# Side chains at the interface of a minibinder and a morphogenetic protein

The target was a morphogenetic protein from Gammaproteobacteria.

Target sequence: MFAPFSLPSNPDQKTIIREATTAETLDFCDVMIDHEEALTTKFLNTVQDKASYTDCAKWTAQDRRLALFWYWIHTTEDTHVDLDYTCPHCQKTHNHQFDMRDLASDYQEMQGKAERDLKFNSRRLLVTPLKGHHMETLENMRLGLSVHKTDSSHYLRLKADICVQTLLFEISFTDDHEDDEGKRISSINNWVRELSETKFHELQEKVSALQDEMIHGLPSTIRDGKIMLKSPKHICPNTKDKEVTTELLLPFRDYMRIPRI

Starting binder sequence: MSEKEKEYEETFKILEKKTEEYVEKFKKLKTKNKVLMQVQMIRKSNPKTAIIMIFEADENSKEGKEFLKFLEEFREKYKDKYSLYNFDF

Co-folded model of the target and the binder:
Amino acid sequence: MFAPFSLPSNPDQKTIIREATTAETLDFCDVMIDHEEALTTKFLNTVQDKASYTDCAKWTAQDRRLALFWYWIHTTEDTHVDLDYTCPHCQKTHNHQFDMRDLASDYQEMQGKAERDLKFNSRRLLVTPLKGHHMETLENMRLGLSVHKTDSSHYLRLKADICVQTLLFEISFTDDHEDDEGKRISSINNWVRELSETKFHELQEKVSALQDEMIHGLPSTIRDGKIMLKSPKHICPNTKDKEVTTELLLPFRDYMRIPRI
Amino acid sequence: MSEKEKEYEETFKILEKKTEEYVEKFKKLKTKNKVLMQVQMIRKSNPKTAIIMIFEADENSKEGKEFLKFLEEFREKYKDKYSLYNFDF
């Protein structure tokens, strides 16, 4: 049993995980190599302590990343990274070393509830963070992109579908009491499809701003569907200007690997 | 220096040389469309060491499209040993 940790989205929720057994790591090989979110669900649901178990498919995406980070720091002997980078401020190559544990210094707990109200186009919406099962669905859609040429109509349509689906997972009507998520999403989809293009982009911008207000967990961003960790900011060693800092992006999946034999 | 380390350095030099070629082409473009781009190569066997190149690029130019095509081909060719990432700031 590793030390308990709190989910960033709900600090009152204490979570306990342990090291996976060899038998369990063999079972993780049954998940296809590029289905990282599906593997994350199987892994985190397997290694949780039974007494405090909750289905991580219902955790936020950021909660799941913290749990993977927590596992990694408790199972990795040396957590230091060594990066050579071309500095955008002085154009020279610098070496920068830091301990990945230092990312915890920029960790954020959710401020308030993991939800925000939004009034848009005569509707009252609730905006919520993406959950694990949303990330699994979006991952499956993105895997379909590789079947198409990047300039094809099929590729462009699928990218648009992923964009729309992401928004549909982020919003709900405050007055919709339907228990089935699929039916709730279908209702949202019907409403979104009737919006003008201008109104759709306005909605998307407002939802994005509210997601930024709900920032939580490790310092991260997403680039082309890839999770990138943000290094602690550091000053340029040549200029030593404390007002000018560099932040490097590190691909989460290359570091926080789920064990597979 | 091990054979794995020599192979990594030789592979990175291919990427670095090509990147520098296009950086010079981007410098000659007289446009306001340049953004900072990061190109990053990571060993899958040892991700704790990485090399990151940051430079100005114009992705929408002819030169930018050629460079992005090179990066895609490079990523596919070496995908078993290396992860290659590129993105804008």

All structures and outcomes here come from computation, with no binding measured in the lab.

## The binder's third strand

The F87V mutant showed greatly improved predicted binding and replaced the starting design as the reference. On the binder's third strand, phenylalanine had rested against target R223, M228 and L249, and valine kept all three partners. Elsewhere, binder Q38 settled against target L249 as binder Q40 lost its hydrogen bond to that residue's backbone, and binder I52 traded target L248 for L83. The smaller hydrophobic side chain may have let the surrounding strands sit more comfortably.

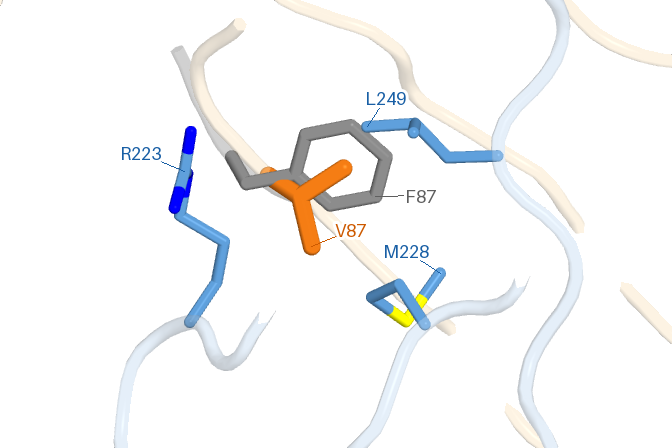
F87V beside target R223, M228 and L249, with the old side chain gray, the new one orange and target residues blue. Each close-up shows one of several predicted models, with close polar atoms joined by dashes; the discussion ignores those that don't recur across predictions.

## The first and second strands

With Q40M, T49I and A50G together, predicted affinity seemed far lower than the reference's. Binder Q40 and T49 had only grazed the target, whereas A50 had formed backbone hydrogen bonds with target D82 and D84. The mutant could not be placed reliably on the target. Flexible glycine may have loosened the strand pairing, though no single swap could be blamed.

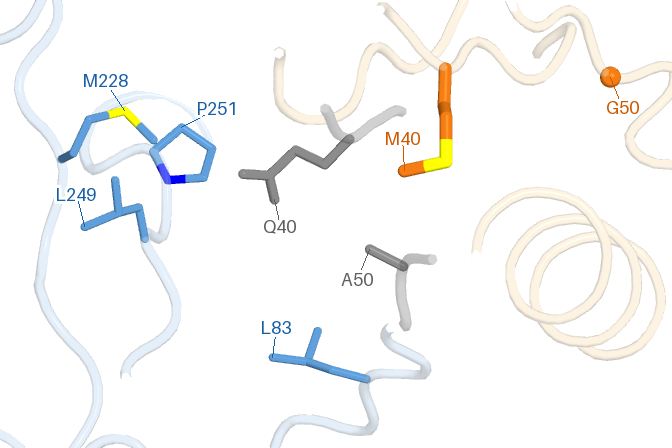
A50G and Q40M laid onto the reference's pose, near target L83, M228, L249 and P251.

For modelled binding, the pair I52V and I54F was detrimental. On the second strand, binder V52 kept the backbone bonds to target D84 and T86 and the contact with target Y85, but no longer reached L83. Binder F54 added target Y85, T246 and L248 to isoleucine's contact with P88. Touching more of the target did not make a better design, perhaps because the packing lost at position 52 mattered more.

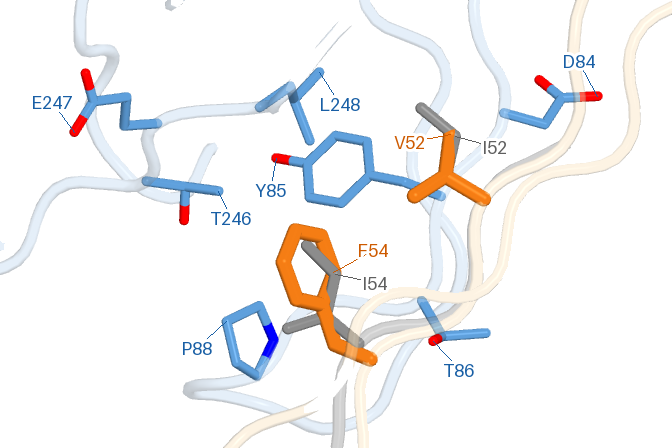
I52V and I54F among target D84, Y85, T86, P88 and L248.

Carrying Q40M, R43S and F89L, the binder was predicted to be stronger, and it became the reference. On the first strand, M40 packed against target L250 and P251, where glutamine had made only glancing contacts. Binder position 43 still just brushed target R257, and position 89 still leaned on target L249. Methionine's flexible, nonpolar chain plausibly suited this hydrophobic patch, but the gain belonged to the three swaps together.

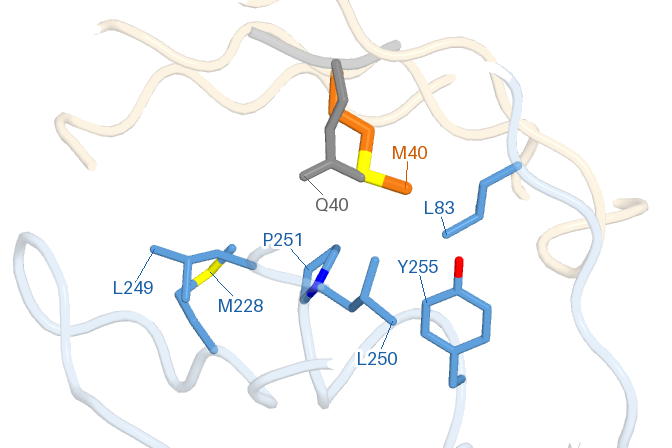
Q40M beside target M228, L249, L250 and P251.

The mutant with A50G and I52P showed reduced binding in the prediction. Binder G50 lost alanine's backbone bonds to target D82 and D84, while P52 kept the bond to target T86 but lost the one to D84. Binder K48 and M40 also shed contacts. Proline has no backbone NH to donate and glycine tends to destabilize strands, so both probably frayed the pairing.

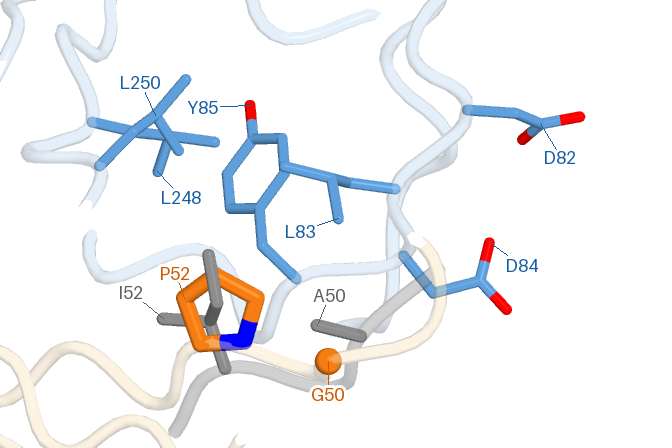
A50G and I52P along target D82, L83, D84 and Y85.

## Around the loop into the second strand

Computed affinity appeared far lower with I42Y and K48D. Binder Y42 kept isoleucine's packing against target P251 and D254 and added a hydrogen bond to D254. In the loop, K48 had bonded to the backbones of target D78 and D82, whereas aspartate merely skimmed H80 and D82. A negative charge may have been unwelcome among these acidic residues, although the bulky tyrosine could also have contributed.

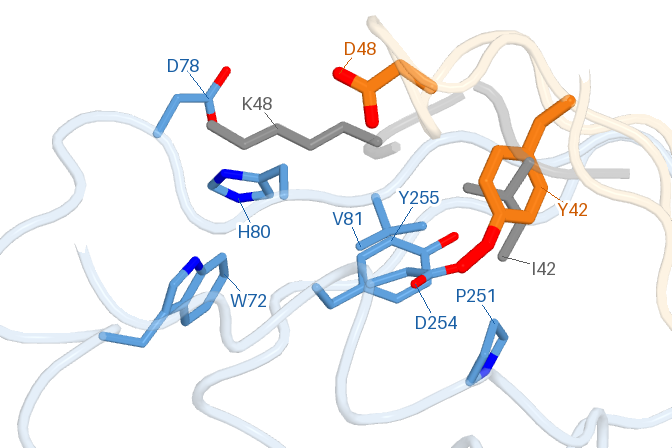
I42Y and K48D with target D78, H80, V81, P251 and D254.

For predicted binding, A50Y alone was harmful. The tyrosine reached target L83 and Y255 and hydrogen bonded to the latter, but of alanine's backbone bonds to D82 and D84, only the second survived. Binder M40 lost its packing with target L250, as did binder P47 with target Y255. The ring seemed to win its contacts at its neighbors' expense.

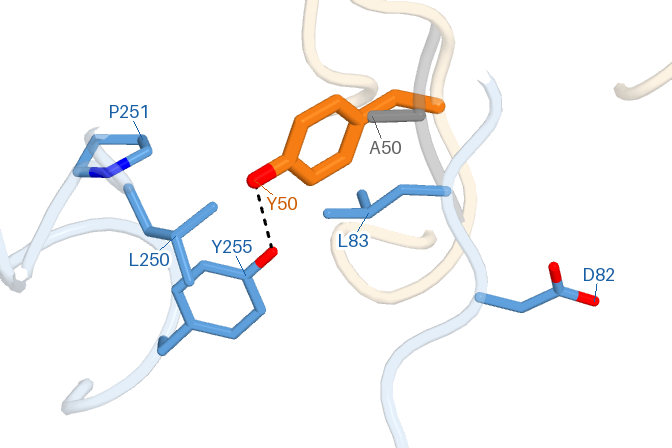
A50Y near target D82, L83, L250 and Y255.

With T49R and I51K, the binder was expected to bind more tightly, and this mutant became the reference. Threonine had hardly met target D82, but R49 lay against it, bonded to its backbone and formed salt bridges with both D82 and D84. Binder K51 made less contact with target D84 than isoleucine had, and binder I52 regained target L248. Positive charge facing an acidic strand was a likely benefit, though neither swap was tested alone.

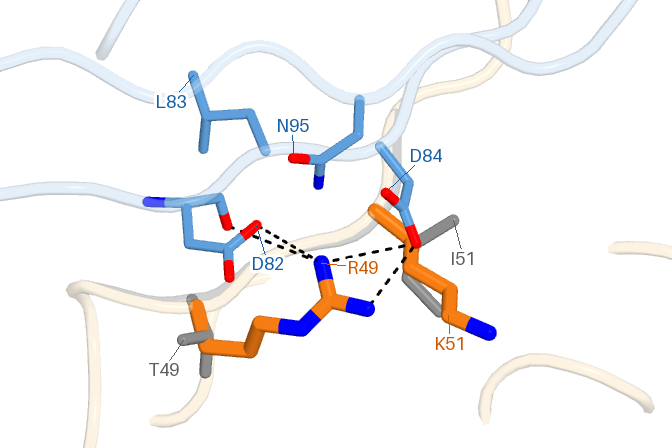
T49R and I51K opposite target D82, L83, D84 and N95.

## Across the binder's sheet

The mutant combining Q38Y, I52K and Y85H showed sharply reduced predicted binding. In the reference, binder Q38 had bonded to the backbone of target L249, binder I52 had nestled against target L83, Y85 and L248, and the binder's own Y85 had touched target P251 and hydrogen bonded to D254. No dependable bound arrangement emerged for the mutant. Placing lysine's charge in a hydrophobic patch may have been costly, but all three swaps altered interface residues.

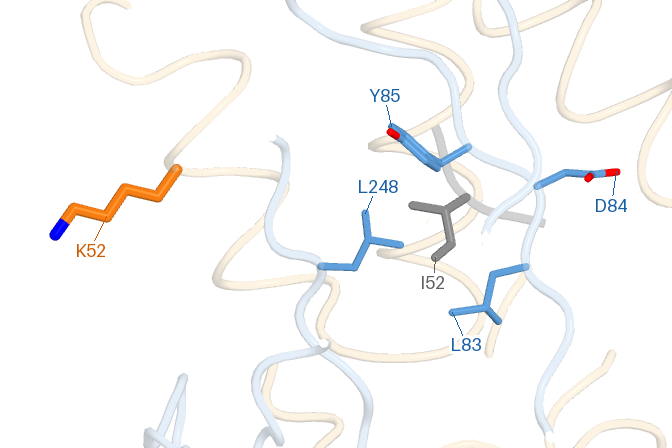
I52K laid onto the reference's pose, beside target L83, D84, Y85 and L248.

Modelled affinity seemed about the same with I42M and R49Y, so the reference stayed. Binder M42 kept target P251 and D254 and added Y255, while Y49 gave up arginine's salt bridges and found no lasting partner. Binder K48 gained a salt bridge with target D78. Either the new contacts compensated, or arginine mattered less than its contacts suggested.

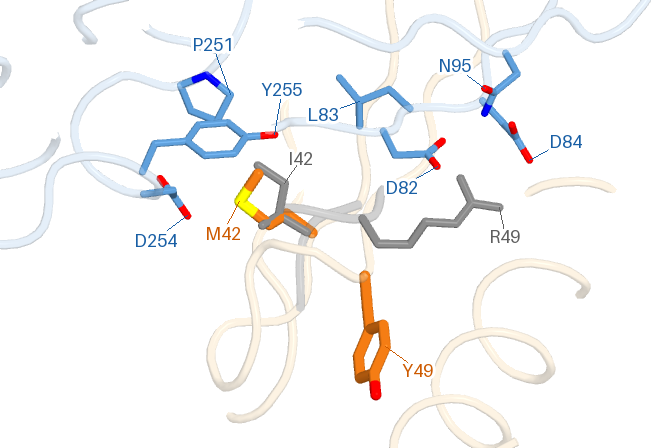
I42M and R49Y with target D82, D84, P251, D254 and Y255.

For computed binding, combining R49A with A50L was unfavorable. Binder A49 lost the salt bridges and scarcely reached target D82. L50 preserved the backbone pairing and packed against target L83, but binder I52 lost its own contact there. Lost charge, competition for L83 or both could have outweighed the new packing by binder M40 and I42.

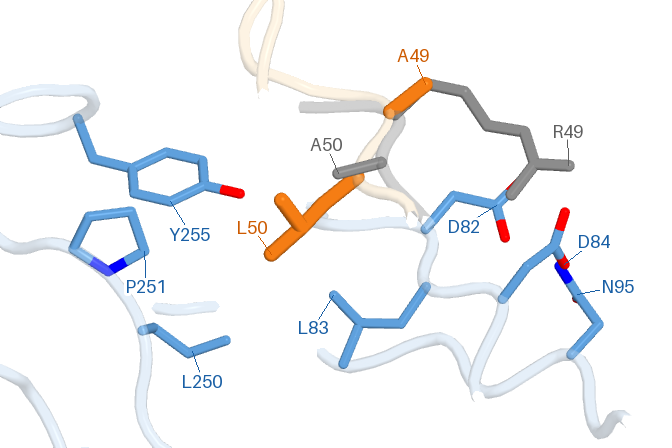
R49A and A50L near target D82, L83, D84 and Y255.

Bearing I42Y and R49Y, the binder was predicted to be far weaker than the reference. Y49 again had no stable contact, and Y42 again added a hydrogen bond to target D254, while binder K48 lost its hold on target V81 and D82. This mutant differed from the roughly neutral I42M and R49Y pair only at position 42, which implicated tyrosine there. Its rigid ring may have disturbed the nearby loop.

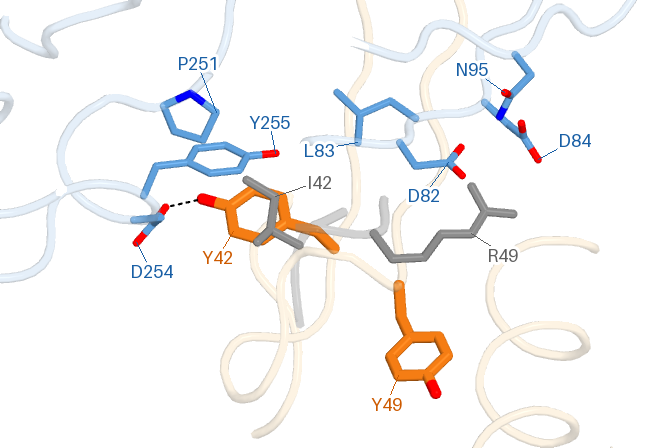
I42Y and R49Y with target D82, D84, P251, D254 and Y255.

## Position 50 on the second strand

The A50D mutant showed weaker modelled binding. Aspartate retained alanine's backbone bonds to target D82 and D84 and added a hydrogen bond to target Y255, and other binder residues gained contacts too. The contacts therefore did not explain the decline. One possibility was the cost of stripping water from a charged group near target L83.

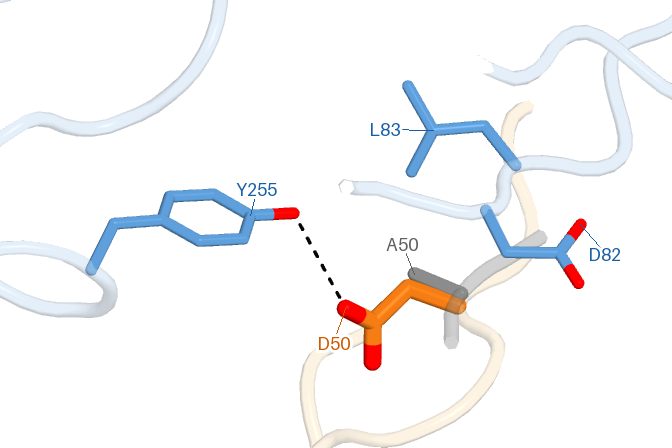
A50D beside target D82, L83 and Y255.

Tried again on the reference that now held R49 and K51, A50Y appeared to lower predicted affinity. This time both backbone bonds survived alongside the ring's contacts with target L83 and Y255. Yet binder M40 again lost target L250, and binder P47 again lost its packing with Y255. Crowding thus fitted both tyrosine results better than a broken backbone bond did.

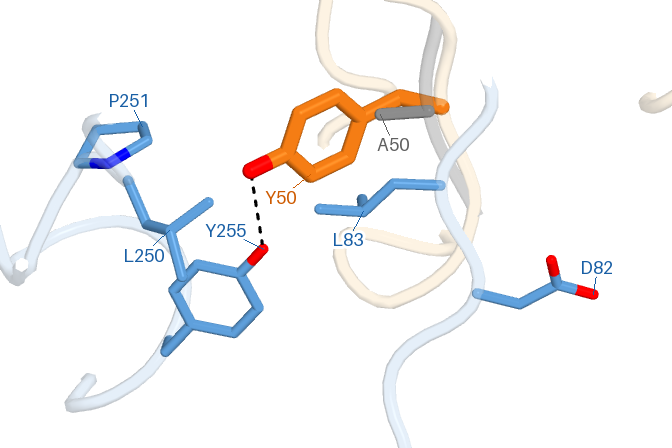
A50Y among target D82, L83, L250, P251 and Y255.

## The whole interface

The best design carried F87V, Q40M, R43S, F89L, T49R and I51K. It was predicted to bind far better than the start, with a confidently modelled interface.

Final binder sequence: MSEKEKEYEETFKILEKKTEEYVEKFKKLKTKNKVLMQVMMISKSNPKRAKIMIFEADENSKEGKEFLKFLEEFREKYKDKYSLYNVDL

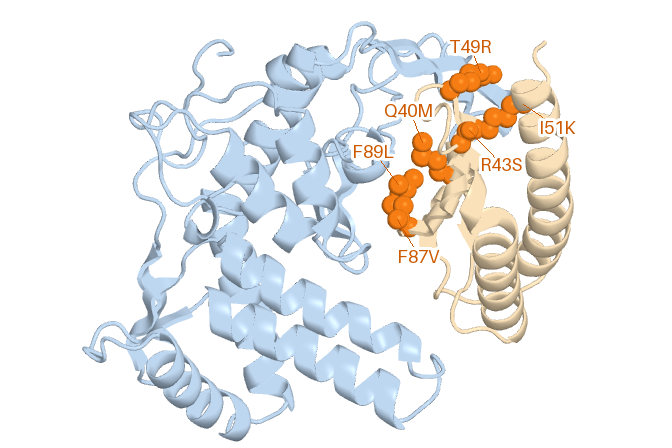
The final complex, with the target pale blue, the binder pale orange and side chains that differ from the start as orange spheres.

The predictions favored a binder whose K48, A50, I52 and I54 hydrogen bonded through their backbones along target D82 to T86. Position 50 did best as a small alanine, and position 52 as an isoleucine reaching target L83, Y85 and L248. Positive side chains at binder 48, 49 and 51 suited the acidic surroundings, though R49 was replaceable in one pairing.

Along target L249 to D254, the predictions favored moderately sized hydrophobic residues at binder 40, 42 and 89, hydrogen bonds from binder Q38, S83 and Y85, and most clearly a compact valine at 87. They argued against tyrosine at binder 42 and against bulk or negative charge at 50. With less certainty, since these swaps came in combinations, they also disfavored glycine or proline in the pairing strand, aspartate at 48 and lysine at 52.